# Swapping side chains in a minibinder for a prolyl isomerase

The starting design is a 92-residue minibinder with three helices, set against a peptidyl-prolyl cis-trans isomerase from Archangiaceae. Every structure and binding effect described here is a computed estimate that only experiments could confirm.

Target sequence: MNRLFPLLSACLLFALSACDGGSSESGDPTQVSYAAALGVDLGAMNRSESGLYTQDLAVGTGATEVSIGRYLEVHYTGWLPDGTQFDSSRGTNKPFEFRFGYDRVIAGWEEGLVGMKAGSKRRLVIPSTLGYGARGSPPVIPPHSVLIFDVEVLTAR

Starting binder: DLEEEYERIEERYEEFKRNGGKRVYRPGMVPYSDEELREFGRIFNKLKRLFERLQRGEDTEELRREIRRRFEEMERFQRRTMREMLREMRRQ

A model of the two together, with the target as the first chain:
Amino acid sequence: MNRLFPLLSACLLFALSACDGGSSESGDPTQVSYAAALGVDLGAMNRSESGLYTQDLAVGTGATEVSIGRYLEVHYTGWLPDGTQFDSSRGTNKPFEFRFGYDRVIAGWEEGLVGMKAGSKRRLVIPSTLGYGARGSPPVIPPHSVLIFDVEVLTAR
Amino acid sequence: DLEEEYERIEERYEEFKRNGGKRVYRPGMVPYSDEELREFGRIFNKLKRLFERLQRGEDTEELRREIRRRFEEMERFQRRTMREMLREMRRQ
């Protein structure tokens, strides 16, 4: 009984790894732990059918809503669940300017920024299927990563 | 303003050429494949040549119309490759 356990455990670990890869193609926001400093509370967020979690931290008053074709200037910060900040526009104090729906960004942004206005701040908790998927973005983003972003729209035009 | 849009596309192309074609430079951005980057570059080089004519003083409505057509070509490329990327990511 006990002498077979190591071999079965090794095979099971390999099979579980393969099954996990085959049975779950996404990093699931509900299946990871978040560093306390991030202040992530999924229960306080809205979950869409895609598995994206959003939370308005501030509601902007600008006249124009983010939609495909708009030119945006945003500040953002992105973290991994362990609290590692992997990118931010605030470090250089230079807003990221892009054309929404045209410039290539992750699917979680394509969905999650819709409807924001100048002055809006929104937190996104992004399943890996709406981020960098099974490939990740080495070396910064591991495979199957949940991503946390805070995004502030400075201008939308 | 055609010049502002050209500068934006130039910035994106240079960014992808240096970093995004092989590795994500900014996590909010998803790289183009080598084939996609070549197509991006092909369209951008058409725009670049047209803007060089505009900057030399050839400011005609015909030239401006051709520039707009090339922006539309870029827009179609960006929308198509975005849809393809989103479909591929969902299979992951």
């Amino acid at each position: 009984m006990n002498r077979l356990f190591p071999l079965l455990s090794a095979c099971l670990l390999f099979a579980l790894s393969a099954c996990d890869g085959g049975s779950s193609e996404s990093g699931d926001p509900t299946q990871v732990s978040y560093a306390a400093a991030l202040g992530v509370d999924l229960g306080a967020m809205n979950r869409s059918e895609s598995g994206l979690y959003t939370q308005d931290l501030a509601v902007g008053t600008g006249a124009t809503e983010v939609s495909i074709g708009r030119y945006l200037e945003v500040h953002y910060t992105g973290w991994l669940p362990d609290g590692t900040q992997f990118d931010s526009s605030r470090g250089t104090n230079k807003p990221f300017e892009f054309r929404f729906g045209y410039d290539r960004v992750i699917a979680g942004w394509e969905e999650g920024l819709v409807g924001m206005k100048a002055g809006s701040k929104r937190r996104l908790v992004i399943p890996s299927t709406l981020g960098y998927g099974a490939r990740g973005s080495p070396p910064v983003i591991p495979p199957h990563s949940v991503l946390i972003f805070d995004v502030e729209v400075l201008t939308a035009r | 303003d055609l010049e502002e849009e050209y500068e934006r596309i130039e910035e994106r192309y240079e960014e992808f050429k240096r970093n995004g074609g092989k590795r994500v430079y900014r996590p909010g951005m998803v790289p183009y494949s080598d084939e996609e980057l070549r197509e991006f570059g092909r369209i951008f080089n058409k725009l670049k040549r047209l803007f060089e004519r505009l900057q030399r003083g050839e400011d005609t409505e015909e030239l401006r119309r051709e520039i707009r057509r090339r922006f539309e070509e870029m827009e179609r490329f960006q929308r198509r490759t975005m849809r393809e990327m989103l479909r591929e990511m969902r299979r992951q």

The loop after the binder's first helix lies across an aromatic patch of the target. Binder Gly28 and Val30 form backbone hydrogen bonds with target Ile106 and Arg104, respectively. The binder's first helix meets target Tyr71 and Asp103, while its third runs past target Arg99, Tyr102 and Ala107.

Each candidate carries one or more swaps in the binder and is compared with the current lead, the best design so far.

## Candidate 1

The combination of p.Val24Ser, p.Gly28Pro and p.Gln78Phe, compared with the starting design, is predicted to reduce affinity sharply.

In the binder's loop, Ser24 loses valine's contact with target Tyr132, while Pro28 gains packing against target Tyr76, Phe96, Val105 and Trp109. In the third helix, Phe78 rests on target Tyr102 as glutamine did. Binder Arg8 also loses its salt bridge to target Asp103. New contacts evidently do not guarantee a gain, though no single swap can be blamed. The starting design remains the lead.

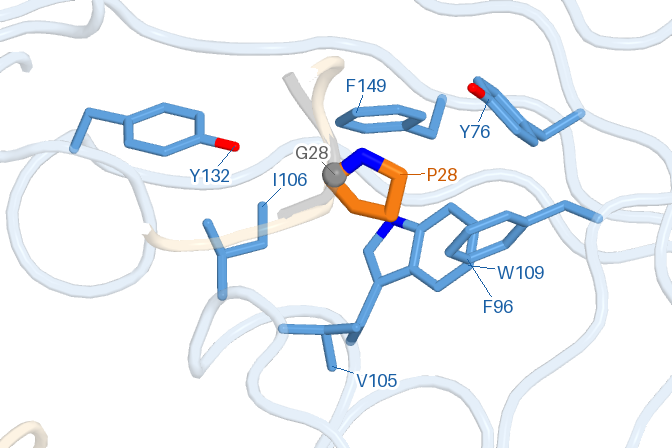
The p.Gly28Pro swap near target Tyr76, Phe96 and Trp109, with the old side chain gray, the new one orange and target residues blue. Each close-up shows one of several predicted models, with close polar atoms joined by dashes; the discussion ignores those that don't recur across predictions.

## Candidate 2

Binding is evaluated for p.Gly28Pro, p.Met29Leu and p.Glu75Asp, which together are predicted to help it.

Binder Pro28 keeps glycine's backbone hydrogen bonds to target Ile106 and Tyr132, and its ring settles into the pocket lined by target Tyr76, Phe96, Val105 and Trp109. Neighbouring binder Pro27 gains a backbone hydrogen bond to target Tyr76. Binder Leu29 still touches target Phe96, and Asp75, in the third helix, retains the salt bridge to target Arg99.

Proline plausibly fills empty space and stiffens the loop, but it also appears in candidate 1, so its partners matter. All three swaps enter the new lead.

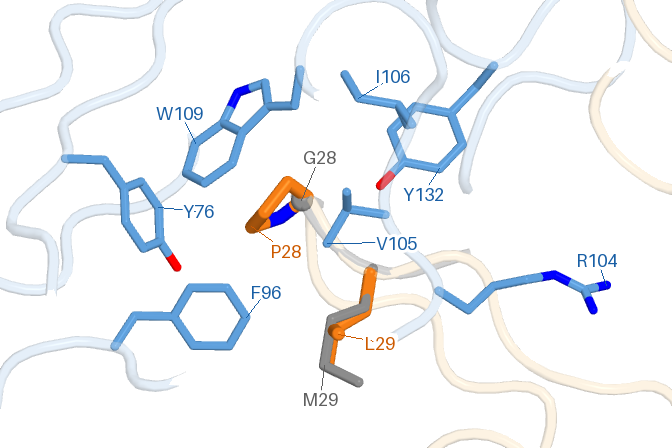
The p.Gly28Pro and p.Met29Leu swaps with target Tyr76, Phe96, Trp109 and Tyr132.

## Candidate 3

If p.Met82Asn is introduced, binding is expected to stay about the same.

Methionine in the third helix lies against target Arg104 and Glu110. Asparagine instead hydrogen-bonds to Glu110 and to the backbone of target Gly101 and Tyr102. These polar bonds may simply offset the lost packing. The current lead keeps methionine.

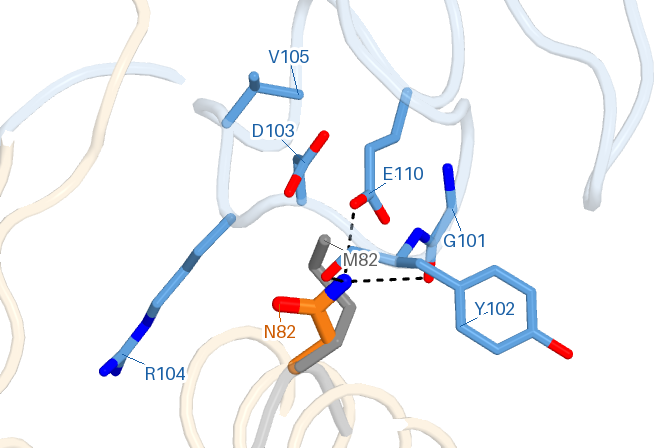
The p.Met82Asn swap with target Gly101, Tyr102, Arg104 and Glu110.

## Candidate 4

With p.Leu29Tyr, the modelled complex stays about as stable as before.

This loop residue keeps its contact with target Phe96 and its backbone hydrogen bond to target Tyr132, and now reaches target Val105 too. Methionine, leucine and tyrosine all share the Phe96 and Tyr132 contacts, suggesting some freedom of side-chain shape. Leucine stays.

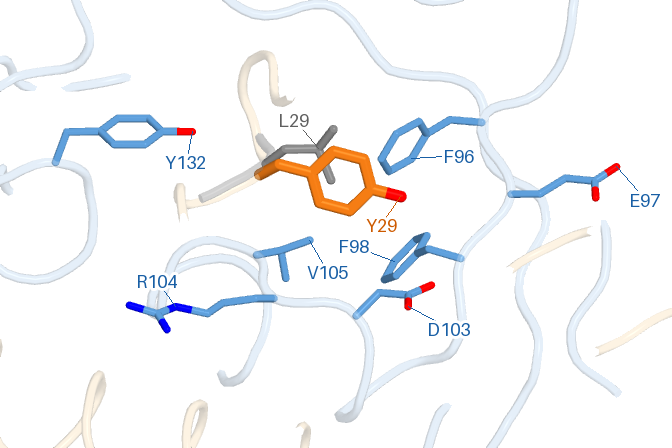
The p.Leu29Tyr swap beside target Phe96, Val105 and Tyr132.

## Candidate 5

The set p.Asp75Trp, p.Thr81Leu and p.Met82Lys, compared with the current lead, is predicted to reduce affinity.

All three sit in the binder's third helix. Trp75 trades the salt bridge with target Arg99 for packing, Leu81 engages target Arg104, and Lys82 leaves Arg104 while forming a salt bridge with target Glu110. Binder Leu86 loses touch with target Ala107, which hints that the helix sits differently. The individual effects cannot be separated, and none of the swaps is kept.

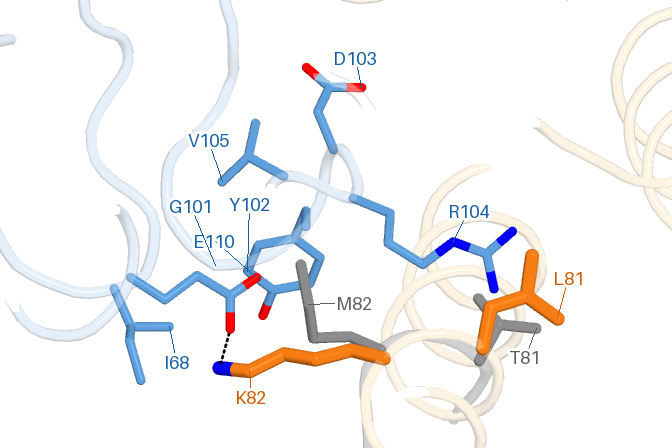
The p.Met82Lys and p.Thr81Leu swaps with target Tyr102, Arg104 and Glu110.

## Candidate 6

Binding is evaluated for p.Arg8Ile, p.Pro28Ile and p.Gln92Tyr, which together are predicted to hurt it.

In the pocket, binder Ile28 reaches target Phe149 but leaves Val105, and the backbone hydrogen bond of binder Pro27 shifts from target Tyr76 to Tyr132. In the first helix, Ile8 adds contact with target Glu97. At the binder's tip, Tyr92 loses the hydrogen bond to target Ala134. A reseated loop is one possible cause among these changes. The current lead stands.

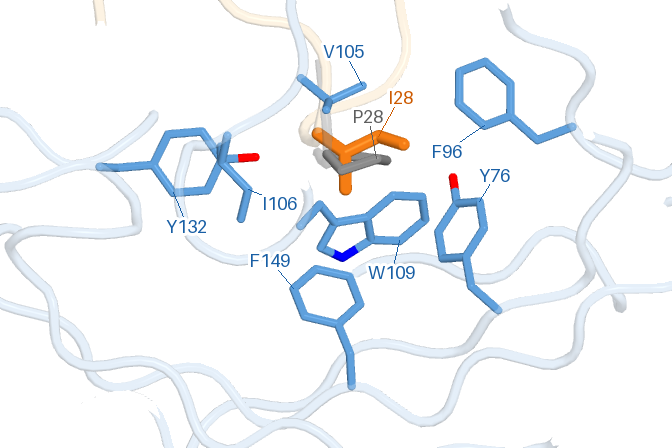
The p.Pro28Ile swap among target Tyr76, Phe96, Trp109 and Phe149.

## Candidate 7

If p.Gln92Glu is introduced, predicted binding remains much the same.

The binder's last residue gives up its hydrogen bond to the backbone of target Ala134 and only grazes that loop. Chain ends are often mobile, which may make this bond worth little. The swap is not adopted.

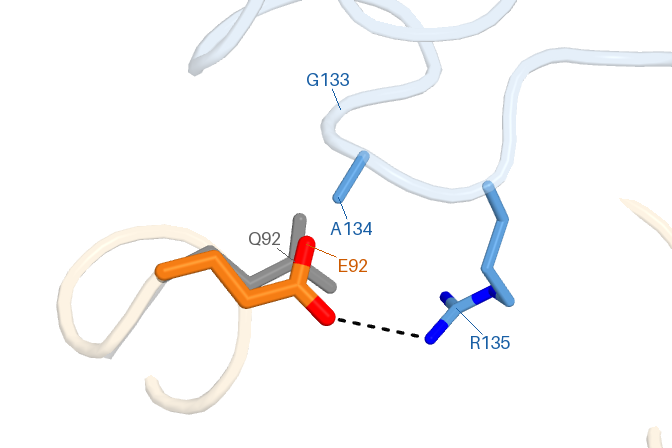
The p.Gln92Glu swap near target Gly133, Ala134 and Arg135.

## Candidate 8

Owing to p.Glu11Trp, p.Gln78Met and p.Thr81Asp, the complex is predicted to weaken greatly.

In the current lead, Glu11 of the first helix forms a salt bridge with target Lys94. In the third helix, Gln78 touches target Tyr102 and hydrogen-bonds to Asp103, while Thr81 brushes target Arg104. Removing those polar links may be costly, but the candidate cannot be placed reliably on the target, so its contacts are unknown. It is set aside.

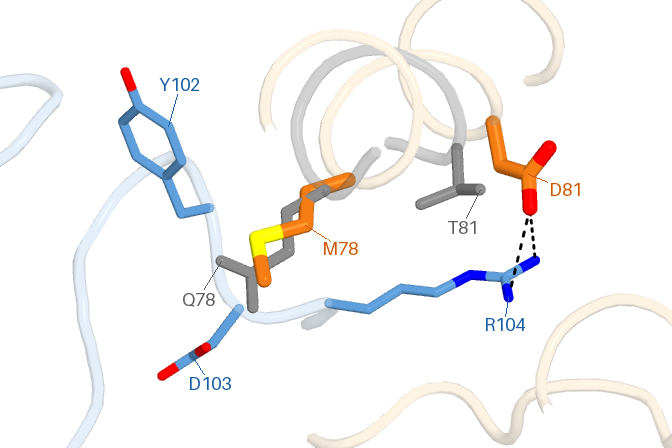
The p.Gln78Met and p.Thr81Asp swaps with target Tyr102, Asp103 and Arg104.

## Candidate 9

The swap p.Tyr32Leu, compared with the current lead, is predicted to preserve affinity.

Tyrosine in the binder's loop leans on target Arg104, which leucine scarcely reaches. Meanwhile, binder Pro31 gains a backbone hydrogen bond to that arginine and binder Met82 meets target Gly101, perhaps making up the difference. Tyrosine is retained.

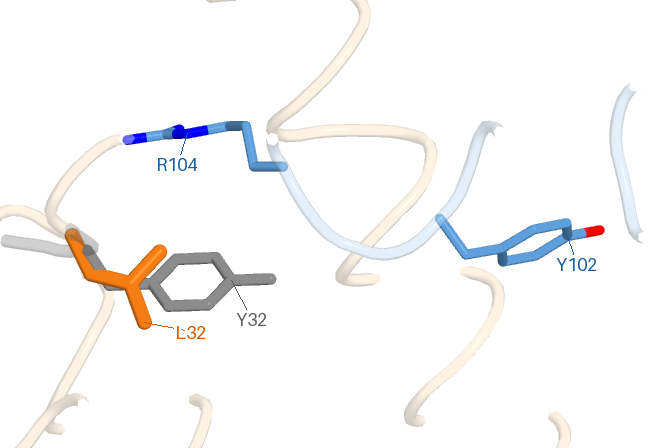
The p.Tyr32Leu swap beside target Tyr102 and Arg104.

## Candidate 10

Binding is evaluated for p.Pro28Met, p.Met82His and p.Met89Glu, which together are expected to impair it.

Binder Met28 touches the same pocket residues as proline, yet the hydrogen bond from binder Pro27 again moves from target Tyr76 to Tyr132. In the third helix, His82 leaves target Arg104 and hydrogen-bonds to Glu110, while Glu89 exchanges packing on target Gly131 and Tyr132 for a bond to the backbone of Ala107.

Both replacements of Pro28 accompany the same shift, suggesting that proline sets the loop's geometry, although neither is tested alone. The current lead is unchanged.

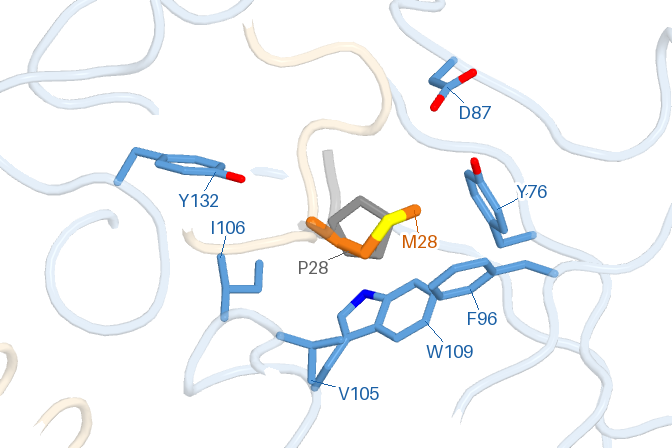
The p.Pro28Met swap among target Tyr76, Phe96, Val105 and Trp109.

## Candidate 11

If p.Glu5Tyr, p.Phe16Tyr and p.Pro27Lys are introduced, binding is expected to weaken severely.

Glu5 and Phe16, in the first helix, hardly meet the target in the current lead. Binder Pro27, however, nestles against target Phe86, Tyr132 and Ile141, a largely nonpolar surface that would probably suit charged lysine poorly. This remains an inference, since the swaps come together and yield no trustworthy bound arrangement. None is carried forward.

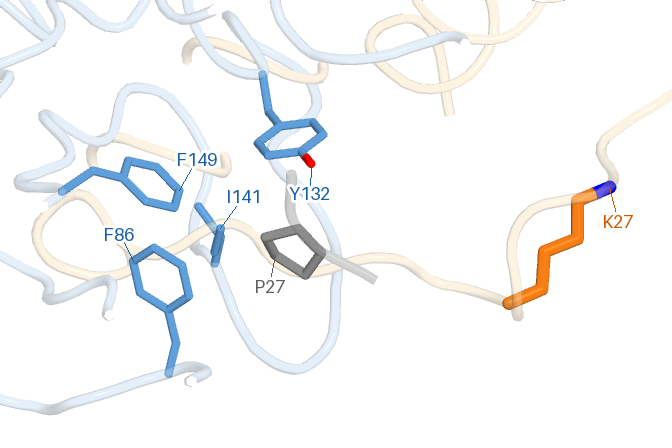
The p.Pro27Lys swap, laid onto the earlier design's pose, with target Phe86, Tyr132, Ile141 and Phe149.

## Candidate 12

With p.Arg79Val, the complex is predicted to hold as before.

Arginine in the third helix contacts target Ile68 and Tyr102 and hydrogen-bonds to the backbone of target Gly101. Valine keeps only the Tyr102 contact, which may therefore be the part that matters most. The current lead keeps arginine.

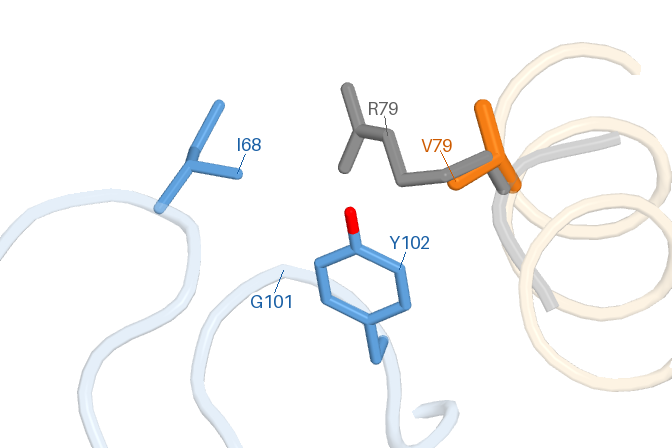
The p.Arg79Val swap with target Ile68, Gly101 and Tyr102.

## Candidate 13

The swap p.Met89Gln, compared with the current lead, is predicted to enhance affinity.

Near the end of the third helix, methionine rests against target Gly131 and Tyr132. Glutamine replaces that packing with a hydrogen bond to the Gly131 backbone. A neutral amide plausibly matches an accessible stretch of backbone better than a greasy side chain does. Because the swap comes alone, the gain belongs to it, and Gln89 joins the lead.

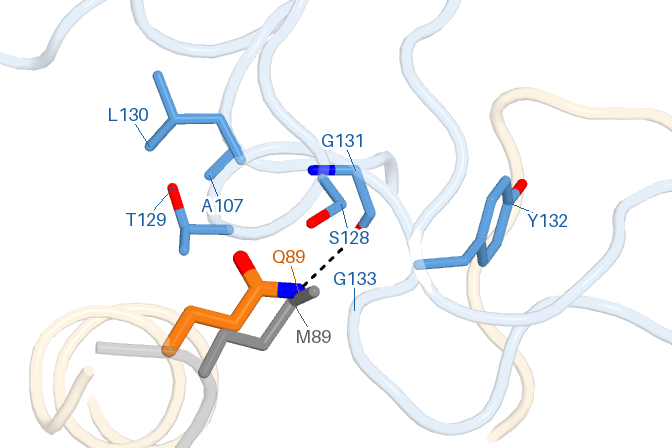
The p.Met89Gln swap near target Ala107, Gly131 and Tyr132.

## Candidate 14

Binding is evaluated for p.Arg79Asn, which is predicted to hurt it.

Asparagine loses arginine's contacts with target Ile68, Gly101 and Tyr102 and forms no lasting replacement. Valine, tolerated here in the previous lead, still reaches Tyr102. The comparison suggests that this helix position needs packing on that ring more than it needs a positive charge. Arginine stays.

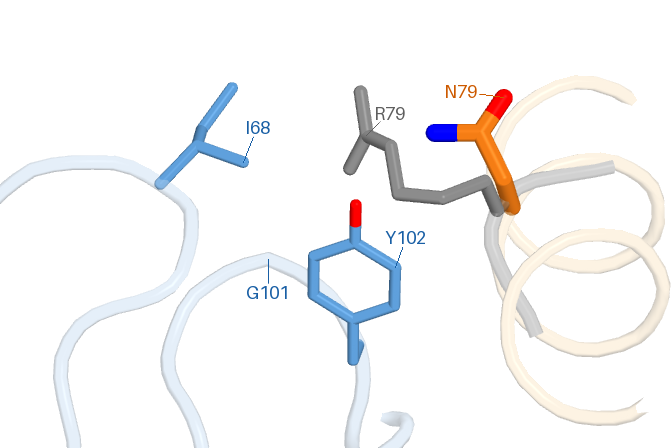
The p.Arg79Asn swap with target Ile68, Gly101 and Tyr102.

## Candidate 15

If p.Asp75Tyr is introduced, binding is expected to improve.

This third-helix position loses its salt bridge with target Arg99 but continues to touch target Tyr102. An aromatic ring may offer Tyr102 a better surface, and exposed salt bridges often contribute little because water competes for the charges. Tryptophan here belongs to the poorer candidate 5, but its companion swaps obscure whether other aromatics would serve. Tyr75 enters the lead.

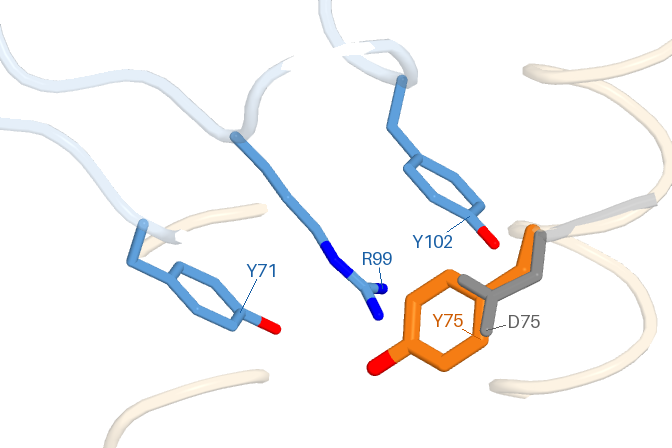
The p.Asp75Tyr swap beside target Tyr71, Arg99 and Tyr102.

## Candidate 16

With p.Glu36Ser, the computed strength of the complex is essentially unchanged.

Serine in the second helix loses glutamate's salt bridge to target Arg104. That arginine gains hydrogen bonds to the backbone of binder Val30 and Thr81, which may compensate. Glutamate remains in the current lead.

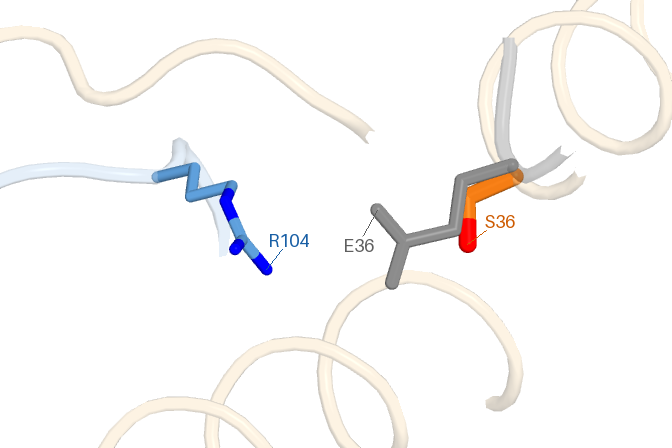
The p.Glu36Ser swap with target Arg104.

## Candidate 17

The swap p.Arg8Phe, compared with the current lead, is predicted to lower affinity.

Arginine in the first helix lies on target Tyr71, close to the like charge of target Arg157. Phenylalanine removes that pairing and adds contacts with target Glu97, Phe98 and Arg99. However, binder Glu5 loses its hydrogen bond and packing with target Tyr71, and binder Met82 leaves target Gly101. These losses may outweigh the local gains, so the swap is dropped.

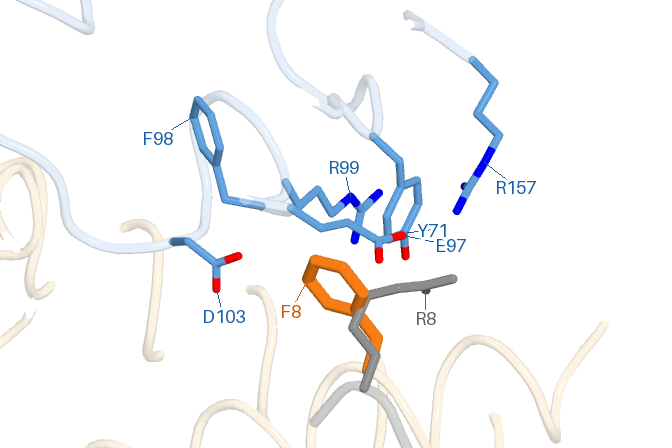
The p.Arg8Phe swap with target Tyr71, Glu97, Arg99 and Arg157.

## Candidate 18

Binding is evaluated for p.Glu66Gln, which is predicted neither to help nor to hurt it.

Neither side chain at this third-helix position makes sustained contact with the target, which probably explains why removing the charge matters so little. The swap is not kept.

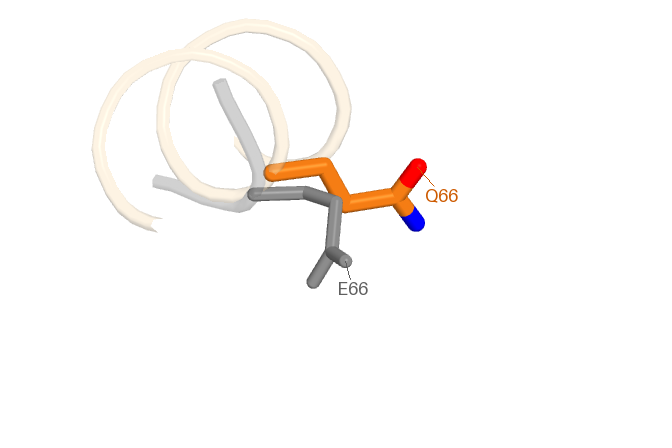
The p.Glu66Gln swap, with no target residue close enough to draw.

## The resulting design

The best design is candidate 15, predicted to bind far better than the start. Relative to that start, it carries p.Gly28Pro, p.Met29Leu, p.Glu75Tyr (by way of aspartate) and p.Met89Gln.

Final binder: DLEEEYERIEERYEEFKRNGGKRVYRPPLVPYSDEELREFGRIFNKLKRLFERLQRGEDTEELRREIRRRFEEMYRFQRRTMREMLREQRRQ

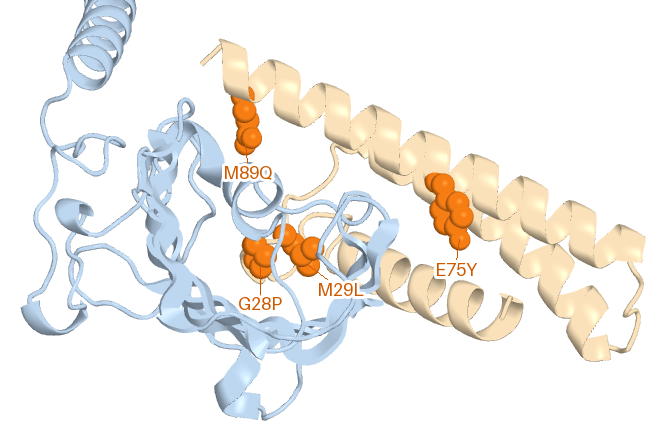
The whole final complex, with the target pale blue, the binder pale orange and side chains that differ from the start shown as orange spheres.

## What this target wants from a binder

The predictions favor a loop that combines compact nonpolar side chains with backbone hydrogen bonds. Binder Pro27 covers target Phe86 and Ile141, binder Pro28 fills the aromatic pocket, and the backbone at binder positions 28 and 30 pairs with target Ile106 and Arg104. Binder position 29 accepts leucine or tyrosine against target Phe96.

Along the binder's third helix, they favor tyrosine at 75 and a side chain at 79 that reaches target Tyr102, plus glutamine at 89 to bond with the backbone of target Gly131. Binder positions 32, 36, 66, 82 and 92 each tolerate the single swap tried.

They disfavor asparagine at binder position 79 and phenylalanine at 8. Replacing Pro27 or Pro28, or removing the polar side chains of binder Glu11 and Gln78, also looks risky, although that evidence comes only from combined swaps. Any added contact is best weighed against what the rest of the interface gives up.